Researcher: The surface this minibinder covers is mostly one helix and nearby loops on an acetyltransferase from Bacteroidota.

The target sequence is MVTPFSIQIQLENSQVRLIPVQQDDFERLYAVAKDPRVWEQHPNKNRFERSVFENFFEGALLSKGAYLIQDKHSNEILGSTRFYNYNADEKAIFIGYTFYGTKTWGQGINPQVKKMMLDYVFDHVDIVYFHVGNTNERSKKAMEKLGAKKVRLEEVAYHGEPNRINVLYAIRKEAYRDR

The starting binder is SEEEQQKALKSLMFEVADLIPNESDRIKALAYMKKNAKTVEELLKLLKEKDFNNKLKSMMSPEGVKKLEEILQ

Here is the predicted structure of the unmutated complex.
Amino acid sequence: MVTPFSIQIQLENSQVRLIPVQQDDFERLYAVAKDPRVWEQHPNKNRFERSVFENFFEGALLSKGAYLIQDKHSNEILGSTRFYNYNADEKAIFIGYTFYGTKTWGQGINPQVKKMMLDYVFDHVDIVYFHVGNTNERSKKAMEKLGAKKVRLEEVAYHGEPNRINVLYAIRKEAYRDR
Amino acid sequence: SEEEQQKALKSLMFEVADLIPNESDRIKALAYMKKNAKTVEELLKLLKEKDFNNKLKSMMSPEGVKKLEEILQ
């Protein structure tokens, strides 16, 4: 569905900048993604392989909602995240395909990124969905801390990759704003 | 080089797909282009085929149609 609002607008806070991904960003982002440790808890652990990451990056471009996550002080690329699959009937959108280089882990960056994205998108949608791998207990707990609720299990098609069983989580605008 | 030619092919495919606002249609269009064109020359011919050209334009805004026409000059 065509989004009636921009998912290519730059977002930022005092520490990080979310910059829309462009075609010529492949190498900058692959420099982070080529580390196999990045993908150990992701649905497809082979995304560090260049050809596999090419398919992942293709999906990022096709969503038109993918971001580079940049440290504002060092200008280093920390990782990526993505808005995708807008649904006009529900006024809903997904956030996902999020990964960070290992140097970024444990530094409180992901909560800030999620907050920036949710603060923005809830001016335009009523529901944000997330897919979390069925065996990814860390991410399931992160969803609960975010205030998202488990909806169901479902099979997910990943661009250029085998389908995977995921847990669908949702956070509703009212629940987010009442926090 | 072969590598440079494949990069140019992919870049052109993405430039065209980028003109399609609907994400599902964009994905399907890219898949169709990748299946049916292996060189930039083949892709340009594919994009000019009446049925595919009309289908692409039906998925685009007026601005997107104009940009497609510029690509095909």

How do they meet?

Modeller: Every structure and outcome here is computed, and none is measured. The target helix presents L62 beside the acidic E58. From the binder's second helix, R26, I27 and L30 gather around L62, while K34 pairs with E58. The binder's first helix reaches target Q23 and K64, and its connecting loop lies by the target's N-terminus.

Researcher: What verdict would you give F14N?

Modeller: Very unfavourable; predicted binding drops sharply. In the binder's first helix, F14 rests against target Q23, E58, L61 and L62. With asparagine, the binder has no reliable placement. A small polar amide probably suits this partly greasy patch poorly.

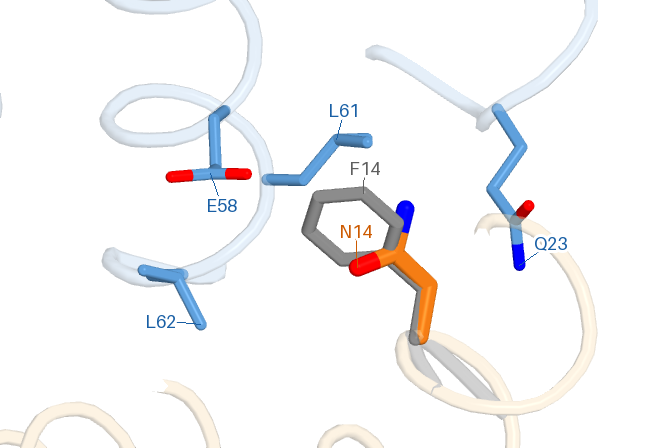
F14N laid onto the earlier pose, with the old side chain gray, the new one orange, and target Q23, E58, L61 and L62 blue. Here and below, any dashes link polar atoms that lie close in one sampled model; the discussion ignores those that don't recur across predictions.

Researcher: What is the expected outcome of N22S against the baseline?

Modeller: Likely improved. Binder loop residue N22 only grazes target M1 and V2, whereas serine hydrogen-bonds to the M1 backbone. Binder R26 also gains a hydrogen bond to the target's S63 backbone, so the shorter side chain may let the loop settle better. N22S joins the baseline.

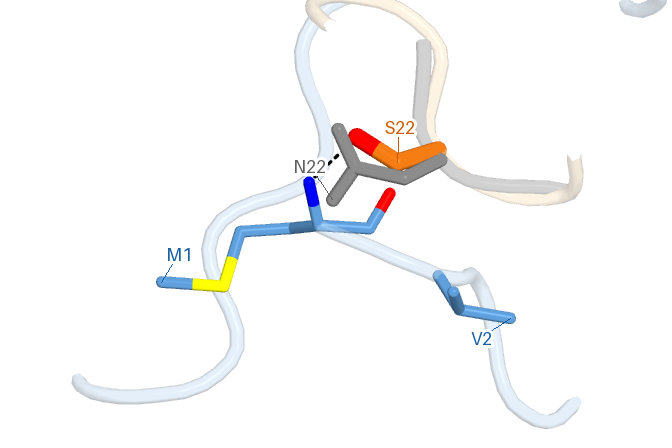
N22S beside target M1 and V2.

Researcher: Would S24W help or hurt the interaction?

Modeller: Hurt, by prediction. Early in the binder's second helix, serine and tryptophan alike only brush target M1, so the contacts don't explain the loss. S24 stays.

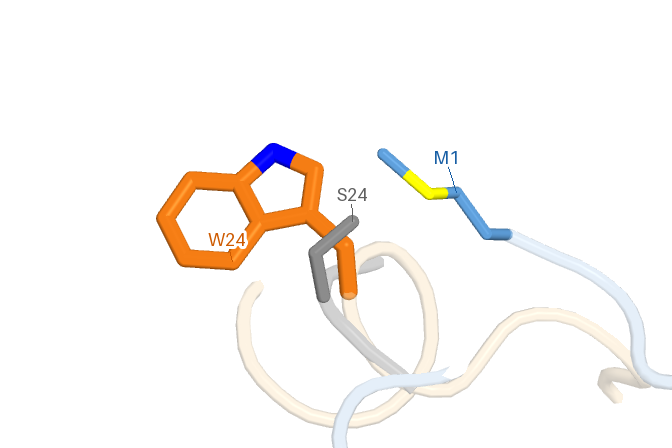
S24W beside target M1.

Researcher: Does F14L do anything to binding at all?

Modeller: Yes, it strengthens predicted binding. Leucine keeps the contact with target Q23 but gives up the ring's contacts with E58, L61 and L62. Perhaps a smaller hydrophobic side chain fits more comfortably, although the contacts alone don't show why. L14 is carried forward.

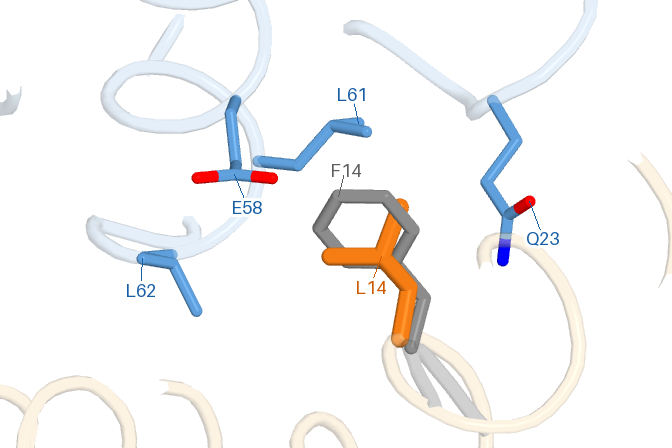
F14L with target Q23, E58, L61 and L62.

Researcher: If the binder carried S11P+R26V, would binding get stronger?

Modeller: No, it is predicted to weaken greatly. Binder S11 hydrogen-bonds to target Q23, and binder R26 to the backbone of target L62 and S63. The variant finds no convincing pose. Proline may distort the first helix, and valine cannot replace arginine's hydrogen bonds, but this pair doesn't separate those effects.

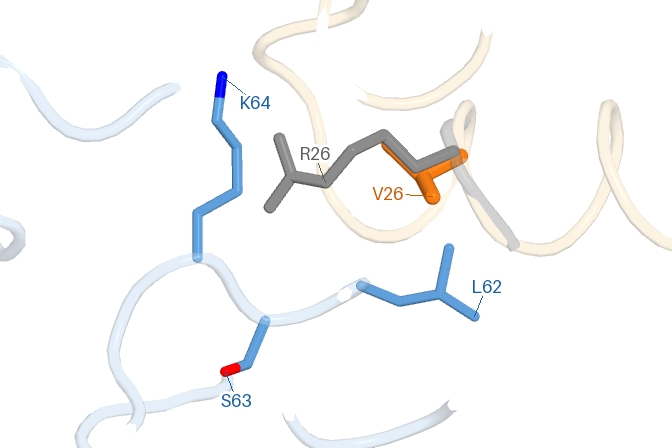
R26V laid onto the earlier pose, with target L62, S63 and K64.

Researcher: Is the K34N variant going to bind worse?

Modeller: Yes, it is expected to. Binder K34 forms a salt bridge with target E58, while asparagine makes no lasting contact. It presumably lacks both the reach and the charge, so K34 stays.

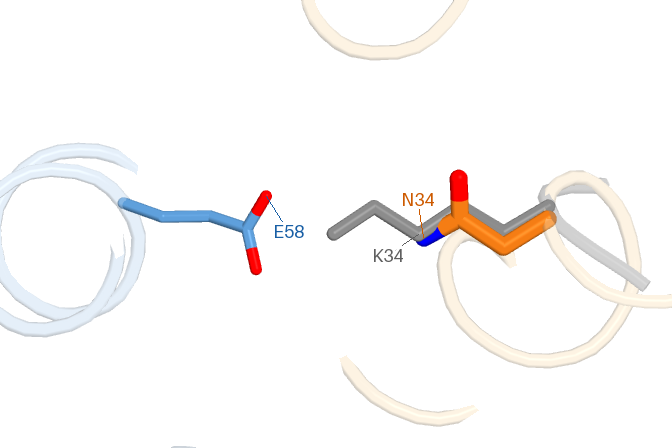
K34N with target E58.

Researcher: What is your verdict on E23R+I27K?

Modeller: Strongly unfavourable; modelled binding falls a long way. In the baseline's second helix, E23 lies against target S63 and Y84 and hydrogen-bonds to the N85 backbone, while I27 touches target L62. The variant cannot be placed with confidence. Reversing one charge and putting another against a leucine could each be costly, and neither can be singled out.

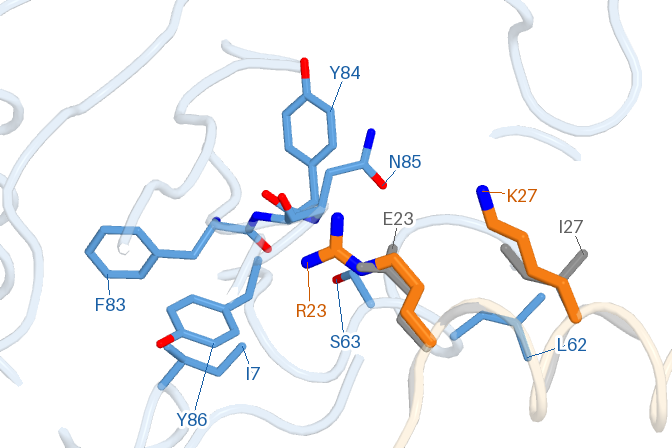
E23R+I27K laid onto the earlier pose, with target residues including L62, S63, Y84 and N85.

Researcher: How should S11L+R26W compare with the baseline?

Modeller: Predicted binding is badly impaired, with no dependable pose. Leucine removes the binder hydroxyl that bonds to target Q23. Tryptophan puts a rigid ring where arginine runs along target L62 and K64 and bonds to the backbone. Bulk seems an unlikely substitute for that arrangement, though either mutation could contribute.

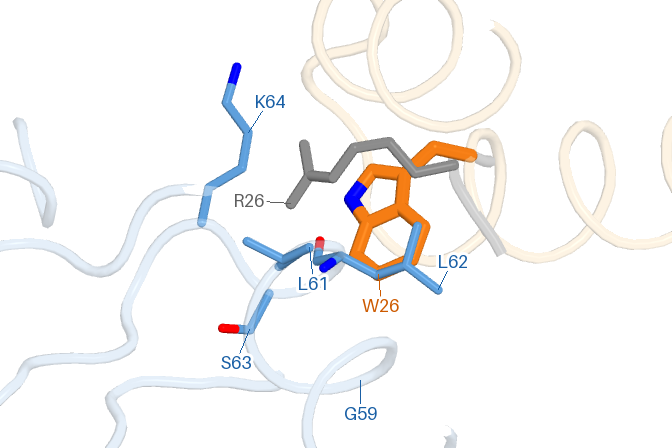
R26W laid onto the earlier pose, with target G59, L61, L62, S63 and K64.

Researcher: Does L14F+R26Q help or hurt?

Modeller: It hurts greatly in the prediction, leaving the binding geometry uncertain. Phenylalanine at binder position 14 is compatible with a defined interface in the starting design, so suspicion falls on glutamine. It is shorter than arginine and may not reach the backbone of target L62 and S63, but the pair doesn't isolate it.

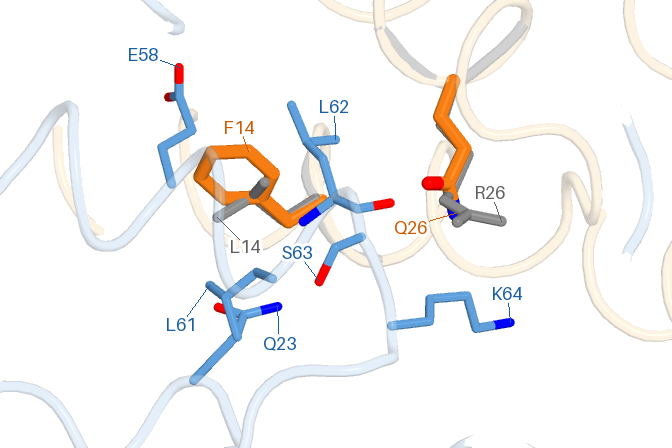
L14F+R26Q laid onto the earlier pose, with target Q23, E58 and L61 through K64.

Researcher: Does L30K have any effect on binding?

Modeller: Yes, it weakens computed binding. Like leucine, lysine at binder position 30 sits against target E58 and L62, and it adds a salt bridge to E58. However, binder K34 loses its own bridge to E58. The lysines may compete for one partner, while L62 gets a less hydrophobic neighbour. L30 stays.

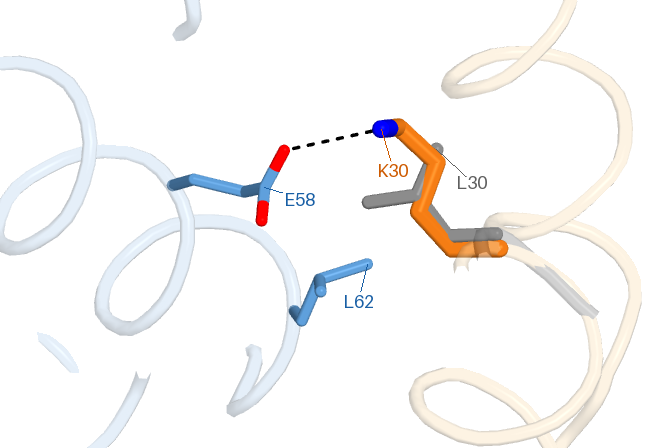
L30K with target E58 and L62.

Researcher: Would L14R+L30P make binding stronger?

Modeller: No, it is expected to be far weaker. In the baseline, binder L14 meets target Q23, and binder L30 covers target E58 and L62; the variant has no trustworthy pose. Arginine adds charge at a hydrophobic position and proline may disrupt the second helix, but their shares of the loss are unknown.

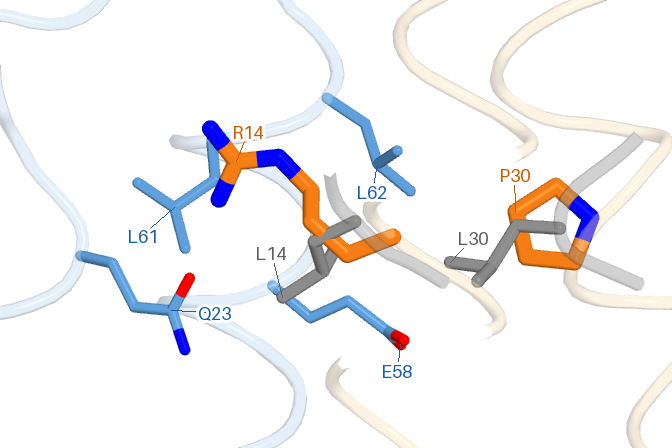
L14R+L30P with target Q23, E58, L61 and L62.

Researcher: Will E15L+I27Y bind the target worse?

Modeller: No, it is predicted to bind better. Binder position 15 hardly reaches target Q23 with either side chain. Tyrosine at binder position 27 keeps isoleucine's contact with target L62 and extends to H159, in a target loop. That added packing is a plausible explanation, though E15L may contribute too. Both enter the baseline.

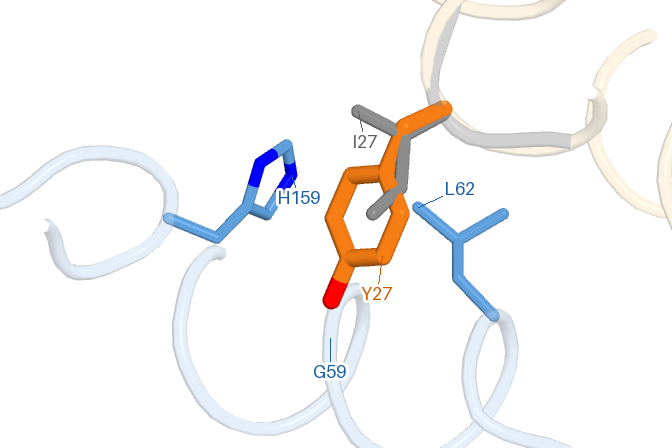
I27Y with target G59, L62 and H159.

Researcher: How would you judge R26V alone?

Modeller: Very unfavourable; predicted binding falls steeply, and no clear pose emerges. This time the loss belongs to binder position 26. Arginine lies along target L62 and K64 and hydrogen-bonds to the L62 and S63 backbone at the end of the target helix. Those interactions apparently outweigh any repulsion from K64, and valine's short side chain cannot make such bonds.

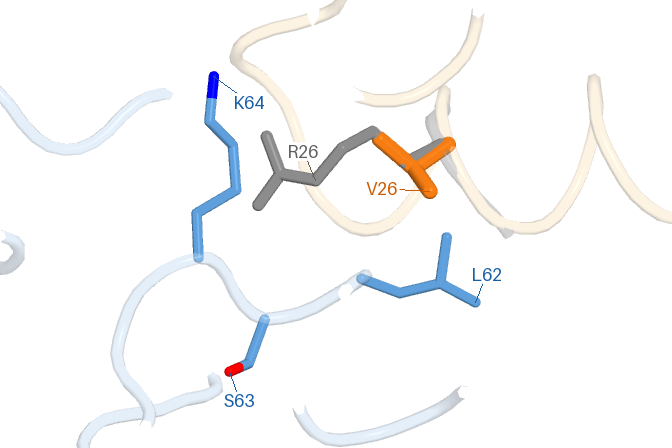
R26V laid onto the earlier pose, with target L62, S63 and K64.

Researcher: What do you expect from L14E relative to the baseline?

Modeller: Likely impaired, and severely. Binder L14 leans on target Q23, but with glutamate the binder's placement becomes uncertain. Together with the asparagine result, this suggests the position needs a hydrophobic side chain, even though Q23 is polar.

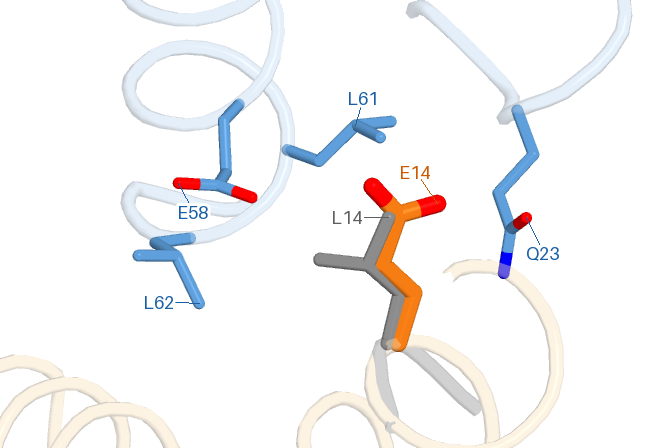
L14E laid onto the earlier pose, with target Q23, E58, L61 and L62.

Researcher: Would S11K help or hurt?

Modeller: Neither, really; predicted binding is about the same. Binder position 11 loses its side-chain hydrogen bond to target Q23 but keeps the backbone one, so the hydroxyl appears dispensable. The baseline keeps S11.

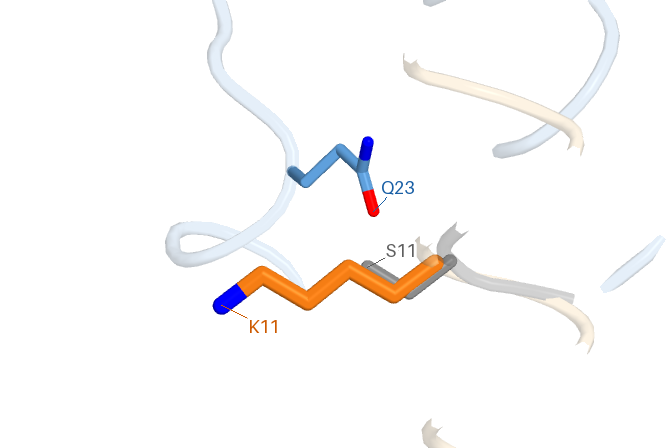
S11K beside target Q23.

Researcher: Does L14F by itself change binding?

Modeller: Yes, it weakens modelled binding. Where leucine meets only target Q23, the ring also touches E58, L61 and L62, yet binder E23 loses its packing against target Y84. The larger residue may shift the binder at the expense of a distant contact. This agrees with the F14L result, and L14 stays.

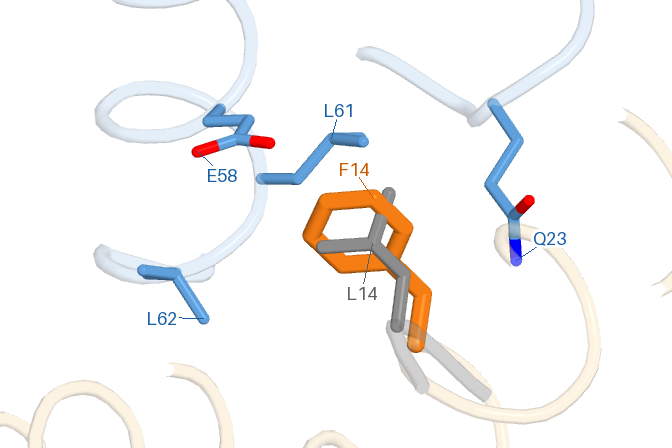
L14F with target Q23, E58, L61 and L62.

Researcher: Which design ranks best overall?

Modeller: The one carrying F14L+E15L+N22S+I27Y. Its predicted binding is far better than the start's, and its interface is modelled with confidence.

Its sequence is SEEEQQKALKSLMLLVADLIPSESDRYKALAYMKKNAKTVEELLKLLKEKDFNNKLKSMMSPEGVKKLEEILQ

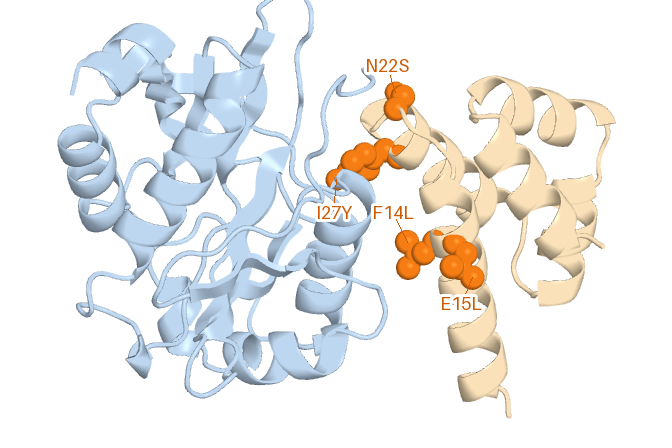
The whole final complex, with the target pale blue, the binder pale orange, and side chains that differ from the start as orange spheres.

Researcher: What does this target want from a binder?

Modeller: The predictions favour hydrophobic packing around target L62, bordered by specific polar contacts. On the binder's second helix, that means arginine at 26 to bond to the target backbone, leucine at 30 against L62, and lysine at 34 to pair with E58. Tyrosine at 27 spans target L62 and H159, though its benefit is seen only alongside E15L.

Elsewhere on the binder, they favour a medium-sized hydrophobic residue at 14 and a small hydrogen-bonding one at 22. The best design also has binder D18 salt-bridged to target K64, P21 against target V2, and E23 bonded to the target's N85 backbone, though no variant tests these individually. Position 11 tolerates lysine as well as serine.

The predictions disfavour polar or charged residues at 14 and, less severely, phenylalanine there. They also go against replacing R26, shortening K34 to asparagine, and placing tryptophan at 24 or lysine at 30. Helix prolines and positive charges at 23 and 27 look risky, but that evidence comes only from paired mutations.